# Changing a nanobody against a Pantoea DUF7480 protein

The target was a DUF7480 domain-containing protein from Pantoea.

Target sequence: MISTLLLSGCPGTRDRIPSTEKADVILQKNEVCVRVQPHDDEKLEAISIYPLSQSEGRTTRFFSPMVSVNATTCLPNNGFDYEDNIAYHYSVKLTSAKKQSAQQWPFSREFEVEFRVKKSDGKMQIETLVPQR

Starting nanobody, numbered sequentially along the chain: EVQLLESGGGEVQPGGSLRLSCAASGFTFSSYYMHWYRQAPGKQREWVSTIDDGGRTYYAESVKGRFTISRDNAKNTLYLQMSSLRAEDTAVYYCARSSHLFSDPDVWGQGTLVTVKP

The predicted pose of the binder on its target:
Amino acid sequence: MISTLLLSGCPGTRDRIPSTEKADVILQKNEVCVRVQPHDDEKLEAISIYPLSQSEGRTTRFFSPMVSVNATTCLPNNGFDYEDNIAYHYSVKLTSAKKQSAQQWPFSREFEVEFRVKKSDGKMQIETLVPQR
Amino acid sequence: EVQLLESGGGEVQPGGSLRLSCAASGFTFSSYYMHWYRQAPGKQREWVSTIDDGGRTYYAESVKGRFTISRDNAKNTLYLQMSSLRAEDTAVYYCARSSHLFSDPDVWGQGTLVTVKP
Repeated sequence: MISTLLLSGCPGTRDRIPSTEKADVILQKNEVCVRVQPHDDEKLEAISIYPLSQSEGRTTRFFSPMVSVNATTCLPNNGFDYEDNIAYHYSVKLTSAKKQSAQQWPFSREFEVEFRVKKSDGKMQIETLVPQR
Repeated sequence: EVQLLESGGGEVQPGGSLRLSCAASGFTFSSYYMHWYRQAPGKQREWVSTIDDGGRTYYAESVKGRFTISRDNAKNTLYLQMSSLRAEDTAVYYCARSSHLFSDPDVWGQGTLVTVKP
């Protein structure tokens, strides 16, 4: 259970941090395929990927207009070039334009998944990283 | 009171240029991610560009190469330099701030109108 207390020590709407949920990651057609389930009118606004060893390697793509997504279709290819034997953090932001226009917070949700990529003989493999807790 | 105030909008011919400004007050400007959004009549608000607290920039594909976001932390001012303007760039442009790249913006300006007319 995530605490409902604000971590910044300043209650209210300052530092509007959306809730974080888990994304699904699979291998499809020898490529990383990340999938998320939208609610209501949510659409894809942003994807961010970085190696776990260093956040400075972050690649972020924003979508404008936002893109329709569903839980059975891979998120759009963002052009990220995965390296062999590297673990990545993959983040997805879905945003409700209806809630955003009404200034109804929260109007977005974040999804994330961590996984390691392995490449051998032209074939890619992925290993989802899951804490043992 | 935290405020964002856009200025610099106006009428321009296709292919023309405009520079938008957003004056920020009431917060530590240099610590926030700053954004431009726009909303054309009858359409949803859409993201245009972001500059993070370290100066890294991001652009929507529709504006990449034509728009440049920048910030002057000493003047608490965000800028959007727009060039090669097209009819589809006609919109009310909004300045916004957020605490993190994926955080919802929590403060918005009132907007400034850009009209690109032939």

All structures and outcomes described here were computed, not measured.

## Phe102 to Leu

The first mutant carried Phe102 to Leu, and predicted binding held. In the binder's CDR3 loop, the phenylalanine had covered target Ala46 to Ser48, Ser91 to Lys93, and Glu110. Leucine reached only target Ser91 and Lys93 and lost a backbone hydrogen bond to the latter, suggesting that the ring's wider coverage was dispensable here. The starting design remained the template for further changes.

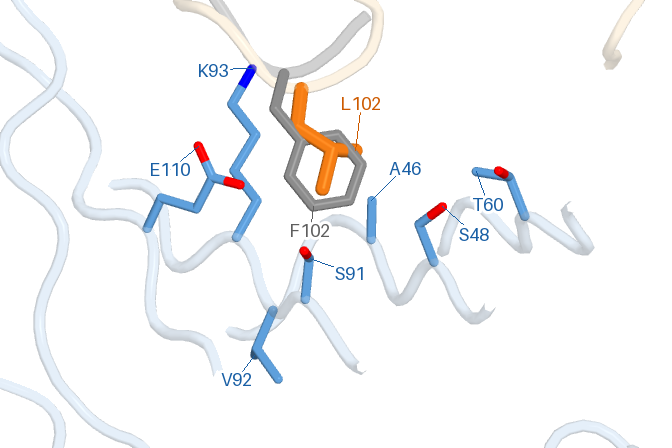
Phe102 to Leu near target Ala46, Ser91 and Lys93, with the old side chain gray, the new one orange and target residues blue. Each close-up shows one of several predicted models, with close polar atoms joined by dashes; only those that persist from model to model count as bonds in the text.

## Asp104 to Tyr and Pro105 to Asp

Asp104 to Tyr with Pro105 to Asp was predicted to leave the binder attached far less tightly. In CDR3, Asp104 had hydrogen-bonded to the backbone of target Phe107 and Ser108, while Pro105 rested against that phenylalanine. The mutant could not be placed reliably, perhaps because a bulky ring could not stand in for a carboxylate, although either change could have been responsible. Both were discarded.

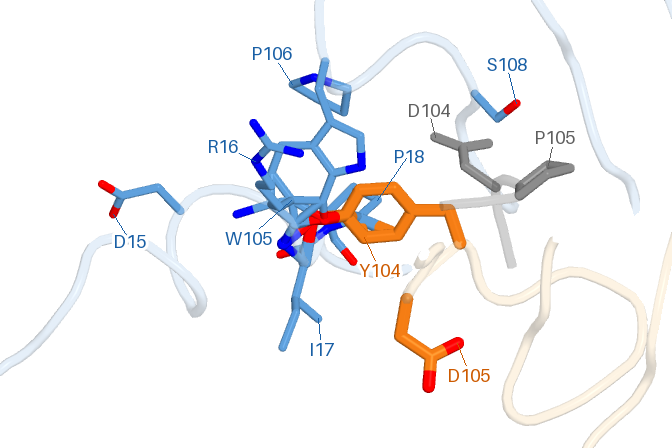
Asp104 to Tyr and Pro105 to Asp, with target Arg16, Trp105 and Ser108.

## His100 to Tyr

His100 to Tyr, modelled against the target, gave essentially no change in affinity. Both rings lay against target Ile17 from this CDR3 position, and tyrosine added a hydrogen bond to target Glu110. Such a bond may merely repay the cost of removing water from its partners. The template stayed the same.

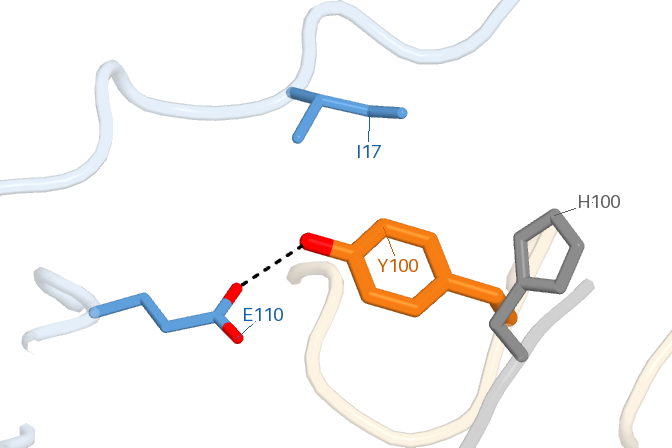
His100 to Tyr beside target Ile17 and Glu110.

## Arg56 to Tyr, His100 to Ser and Asp104 to Glu

After Arg56 to Tyr, His100 to Ser and Asp104 to Glu, the binder showed a large loss in predicted affinity. In the template, Arg56 of CDR2 bonded to the backbone of target Arg58, His100 touched target Ile17, and Asp104 bonded to target Phe107 and Ser108. No dependable binding arrangement emerged, so the loss could not be traced to one change. None was kept.

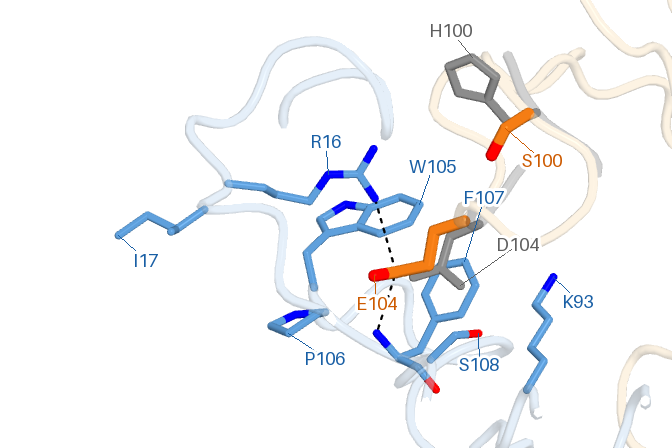
Asp104 to Glu and His100 to Ser, with target Ile17, Phe107 and Ser108.

## His100 to Arg, Phe102 to Leu and Asp106 to Glu

For the mutant with His100 to Arg, Phe102 to Leu and Asp106 to Glu, binding was expected to be stronger than the template's. Arg100 exchanged packing against target Ile17 for a salt bridge with target Glu110. Leu102 covered less of the target than phenylalanine had, and Glu106, also in CDR3, stayed against target Arg16 and added a backbone hydrogen bond to it.

The binder shifted, bringing its framework Gln44 against target Ser101 and breaking the bond between its Trp47 and target Ser64. The new charge pair was a plausible contributor, but was not tested alone. This mutant became the template.

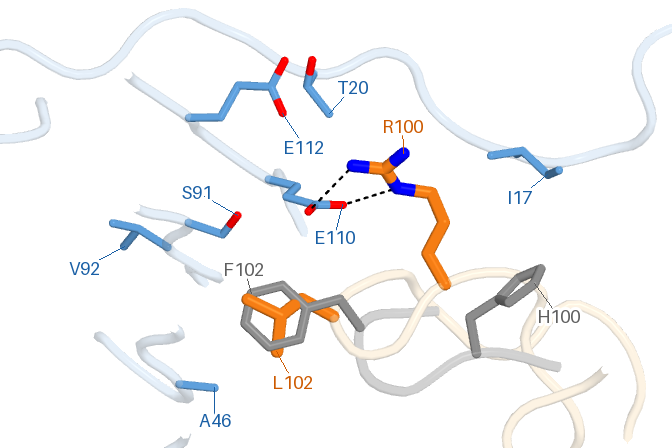
Phe102 to Leu and His100 to Arg, with target Ile17, Val92 and Glu110.

## Asp104 to Leu

The Asp104 to Leu form gripped the target far less tightly in the model and was dropped. Its position on the target was uncertain. Leucine resembles aspartate in size, but its side chain cannot accept hydrogen bonds, so losing those to target Phe107 and Ser108 was the likely cause.

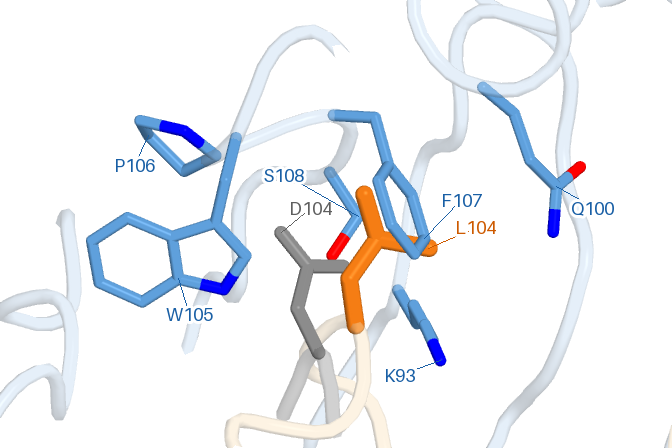
Asp104 to Leu, laid onto the earlier design's pose, with target Trp105, Phe107 and Ser108.

## Ser99 to Val and Asp104 to Glu

Ser99 to Val and Asp104 to Glu came next, and predicted binding improved greatly. Ser99 in CDR3 had made no lasting contact, whereas valine met the nonpolar ring of target Pro18. Glu104 preserved the bonds to the backbone of target Phe107 and Ser108 and lay against target Pro106 instead of Trp105.

Elsewhere, binder Tyr37 gained a hydrogen bond to target Glu45, and binder Thr50 and Leu102 reached target Phe62 and Ala46, respectively. Together, the added hydrophobic contact and longer acid may have seated the binder better. Both entered the template.

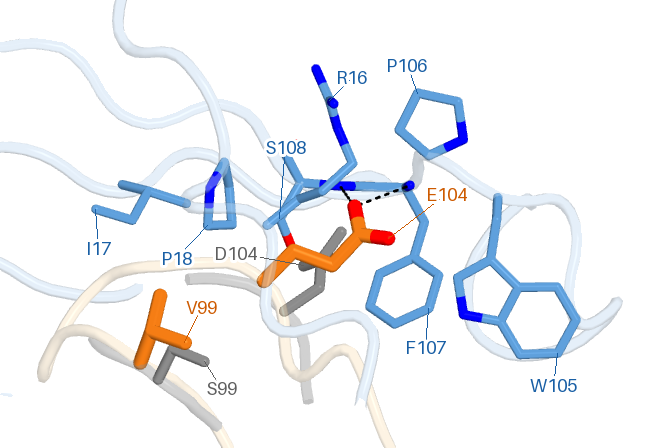
Asp104 to Glu and Ser99 to Val, with target Pro18, Pro106, Phe107 and Ser108.

## Tyr58 to Phe

Tyr58 to Phe left the binder holding less tightly, according to the prediction. Either ring at this CDR2 position rested on target Thr60 and Phe62, so the contacts did not explain why the hydroxyl mattered. Tyrosine was retained.

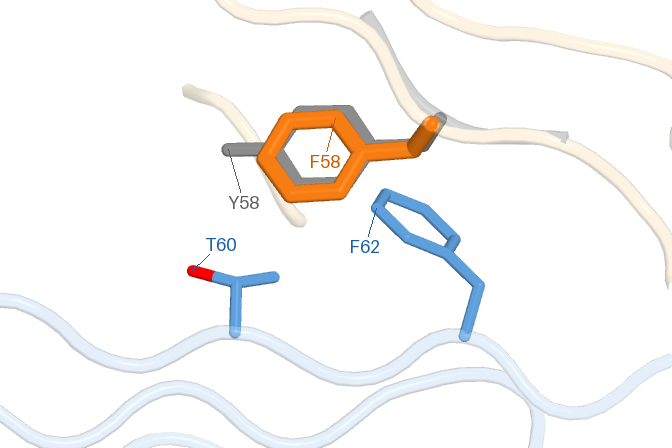
Tyr58 to Phe beside target Thr60 and Phe62.

## Arg100 to Gly, Leu101 to Met and Leu102 to Phe

Arg100 to Gly, Leu101 to Met and Leu102 to Phe, assessed together, gave a large loss in computed affinity. Arg100 had paired with target Glu110, Leu101 had covered target Thr60 and Phe62, and Leu102 had spanned the target strands around Ile47 and Val92. The mutant had no trustworthy placement. Glycine removed a charge and may have loosened CDR3, but its share of the loss was unknown. The template stood.

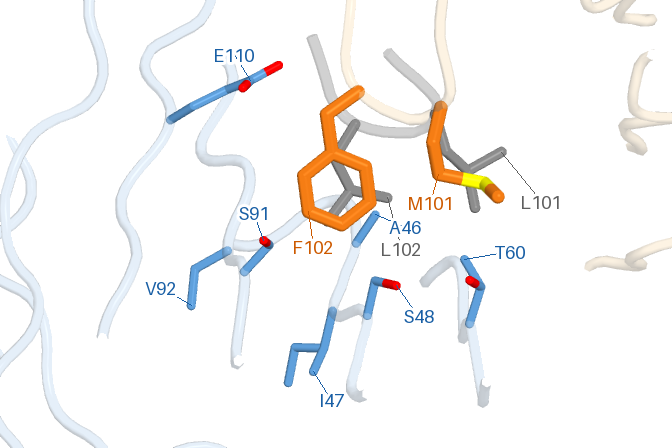
Leu102 to Phe and Leu101 to Met, with target Ile47, Thr60 and Val92.

## Arg56 to Gln and Tyr58 to Arg

After Arg56 to Gln and Tyr58 to Arg, predicted affinity fell far below the template's. Gln56 lost the bond to the target backbone. The binder's new Arg58 still touched target Thr60, but left target Phe62 and approached the target's own Arg58. Binder Trp47 and Thr50 also lost packing. Charge repulsion and lost aromatic contact may both have contributed, and the pair was rejected.

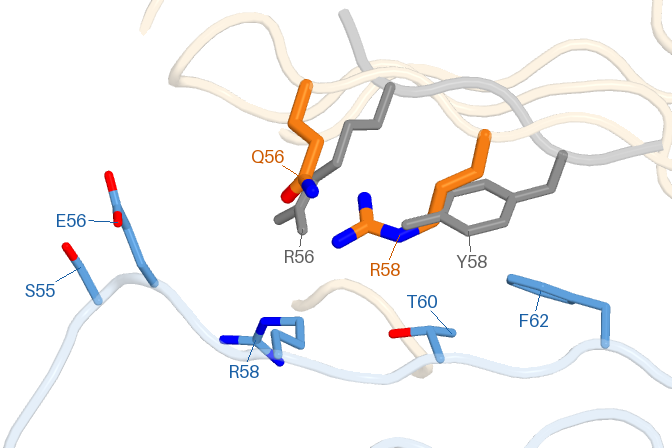
Tyr58 to Arg and Arg56 to Gln, with target Arg58, Thr60 and Phe62.

## Ser103 to His and Glu104 to Met

With Ser103 to His and Glu104 to Met, binding was expected to be far weaker than the template's. Histidine may have crowded target Pro18, which the small CDR3 serine had touched, and methionine lacked the carboxylate that bonded to the target backbone. The modelled complex was too uncertain to confirm either explanation. Neither change was kept.

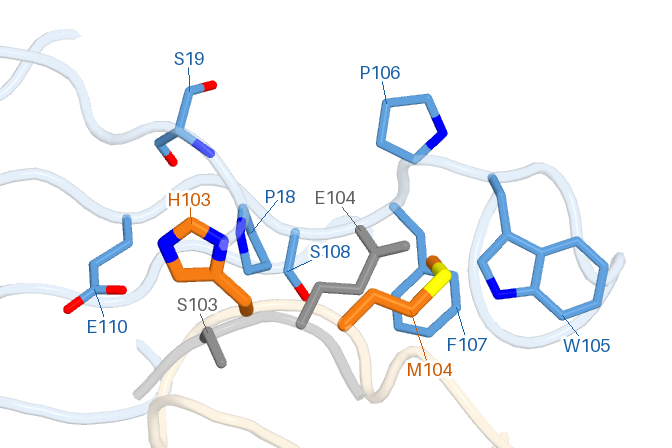
Glu104 to Met and Ser103 to His, laid onto the earlier design's pose, with target Pro18, Phe107 and Ser108.

## Arg56 to Tyr, Leu102 to Phe and Glu104 to Asp

The form carrying Arg56 to Tyr, Leu102 to Phe and Glu104 to Asp had a far weaker predicted grip and was set aside. Tyr56 made no stable contact, and the shorter Asp104 bonded to the backbone of target Phe107 but only to the side chain of target Ser108. Framework contacts disappeared too, including binder Tyr37's bond to target Glu45. Phe102 additionally reached target Thr60, evidently without compensating.

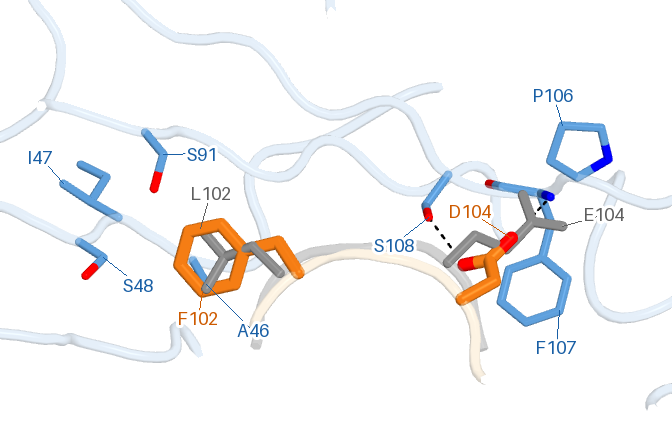
Leu102 to Phe and Glu104 to Asp, with target Ile47, Ser91, Phe107 and Ser108.

## Pro105 to Glu

The next change was Pro105 to Glu, and predicted binding improved. Proline had only grazed target Lys93 and Trp105, whereas glutamate formed a salt bridge with the lysine and a backbone hydrogen bond to the tryptophan. These apparently outweighed its closeness to the like-charged target Glu45. Binder Trp47 also regained its bond to target Ser64, and binder Trp108 replaced binder Arg45 against target Gln100. The mutant became the template.

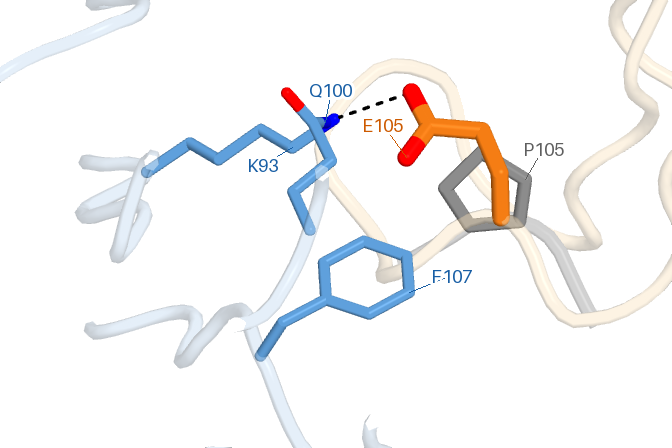
Pro105 to Glu beside target Lys93, Gln100 and Phe107.

## Arg56 to Tyr and Leu102 to Phe

Arg56 to Tyr with Leu102 to Phe was predicted to leave binding far looser, and no reliable complex emerged. Arg56 had bonded to the backbone of target Arg58, and Leu102 had lain across the target's strands. The earlier tie between leucine and phenylalanine cast suspicion on Tyr56, but that comparison had used a different template. Both changes were discarded.

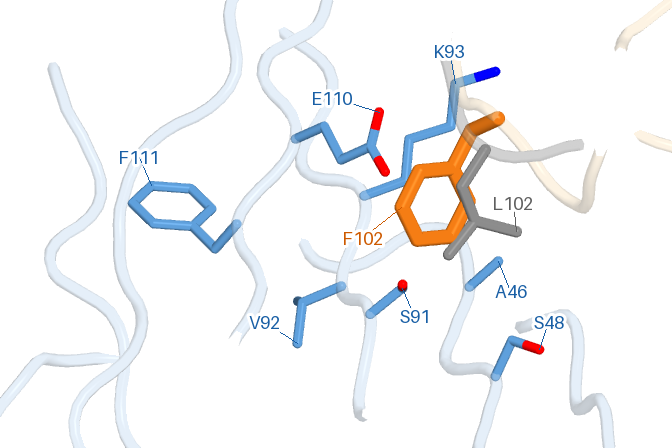
Leu102 to Phe among target Ala46, Ser91, Lys93 and Glu110.

## Arg97 to Lys, Glu104 to Asp and Val107 to Ala

Arg97 to Lys, Glu104 to Asp and Val107 to Ala, modelled together in CDR3, gave a large loss in affinity. Arg97 had made no persistent contact, nor did either residue at binder position 107, and Asp104 kept the bonds to the target backbone. However, binder Lys97 now lay near target Arg14, and binder Arg56 near target Arg58, while framework contacts with target Gln100 and Ser101 vanished. Repulsion and poorer seating were plausible causes. The template was retained.

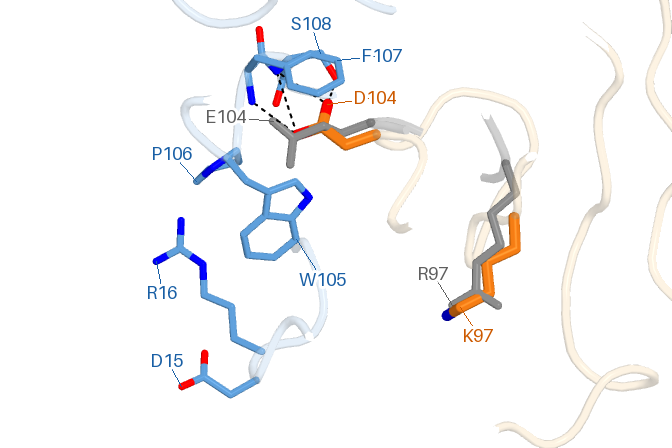
Glu104 to Asp and Arg97 to Lys, with target Arg16, Trp105 and Ser108.

## Arg100 to Asn, Leu101 to Ile and Ser103 to Asp

After Arg100 to Asn, Leu101 to Ile and Ser103 to Asp, the binder showed lower predicted affinity than the template. Ile101 kept leucine's contacts, but Asn100 lost the salt bridge to target Glu110. Asp103 gained a backbone bond to target Lys93 while placing negative charge near that same glutamate. The loop probably matched this acidic site less well, and the mutant was dropped.

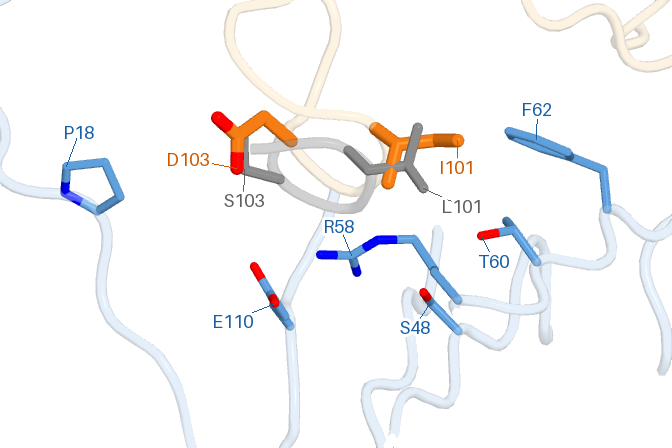
Leu101 to Ile and Ser103 to Asp, with target Pro18, Thr60, Phe62 and Glu110.

## Glu105 to Leu

For Glu105 to Leu, expected binding was far weaker than the template's. Leucine merely brushed target Lys93 and Phe107, losing the salt bridge and the bond to target Trp105. The binder shifted and lost framework contacts with the target helix at Ala97, Gln100 and Ser101. This supported a role for the charge pair, and glutamate stayed.

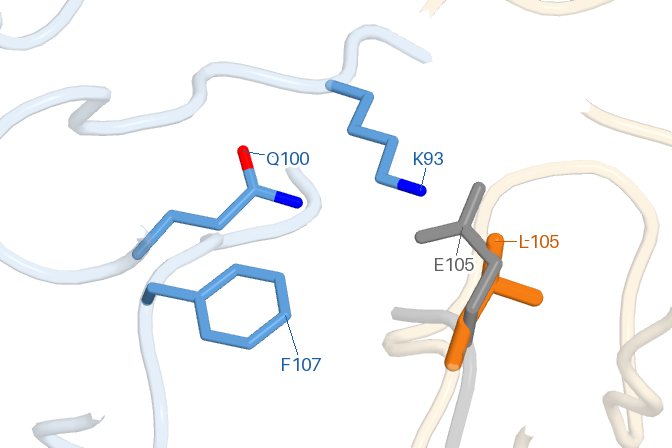
Glu105 to Leu beside target Lys93, Gln100 and Phe107.

## Arg97 to Lys and Arg100 to Lys

The form with Arg97 to Lys and Arg100 to Lys gripped less tightly in the model and was not adopted. Lys97, like arginine, made no consistent contact. Lys100 kept the salt bridge to target Glu110 but lost the hydrogen bond to the backbone of target Pro18, and binder Leu102 lost contact with that glutamate. Arginine's branched guanidinium group may have served both partners better than a single amine could.

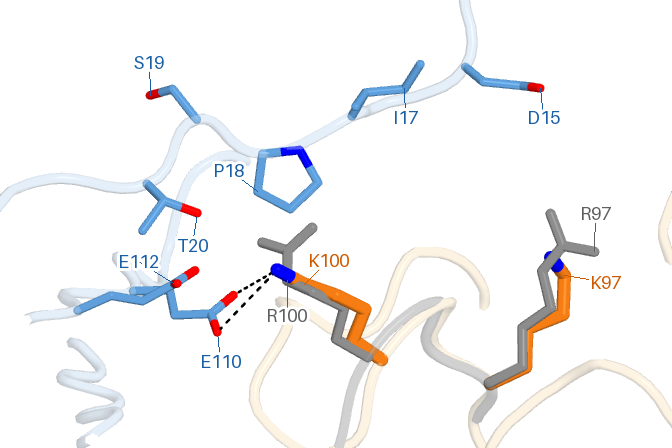
Arg100 to Lys and Arg97 to Lys, with target Asp15, Pro18 and Glu110.

## The final design and what the target favored

The best design combined Ser99 to Val, His100 to Arg, Phe102 to Leu, Asp104 to Glu, Pro105 to Glu and Asp106 to Glu. It had a confidently modelled interface and was predicted to bind far better than the starting nanobody.

Final sequence: EVQLLESGGGEVQPGGSLRLSCAASGFTFSSYYMHWYRQAPGKQREWVSTIDDGGRTYYAESVKGRFTISRDNAKNTLYLQMSSLRAEDTAVYYCARSVRLLSEEEVWGQGTLVTVKP

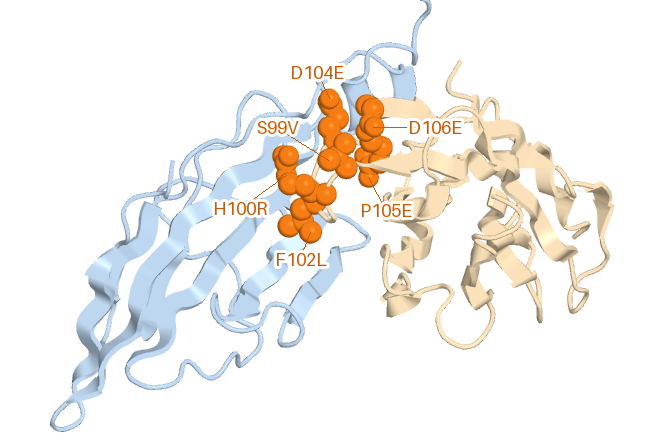
The final complex, with the target pale blue, the binder pale orange and side chains that differ from the start as orange spheres.

The predictions favored a CDR3 with well-placed charges: arginine at binder position 100 for target Glu110 and the Pro18 backbone, glutamate at 105 for target Lys93, and a carboxylate at 104 for the backbone of target Phe107 and Ser108. Glutamate appeared preferable at 104, although it was never compared with aspartate in isolation. Around these charges, they favored nonpolar Val99 and small Ser103 against target Pro18, with hydrophobic Leu101 and Leu102 on the target's strands.

Outside CDR3, they favored keeping binder Tyr58, hydroxyl included, over target Thr60 and Phe62, and probably binder Arg56 and the framework contacts with the target helix. They argued against uncharged replacements for the acids at binder positions 104 and 105 and, less certainly because changes were combined, against added positive charge near target Arg58 or negative charge near target Glu110.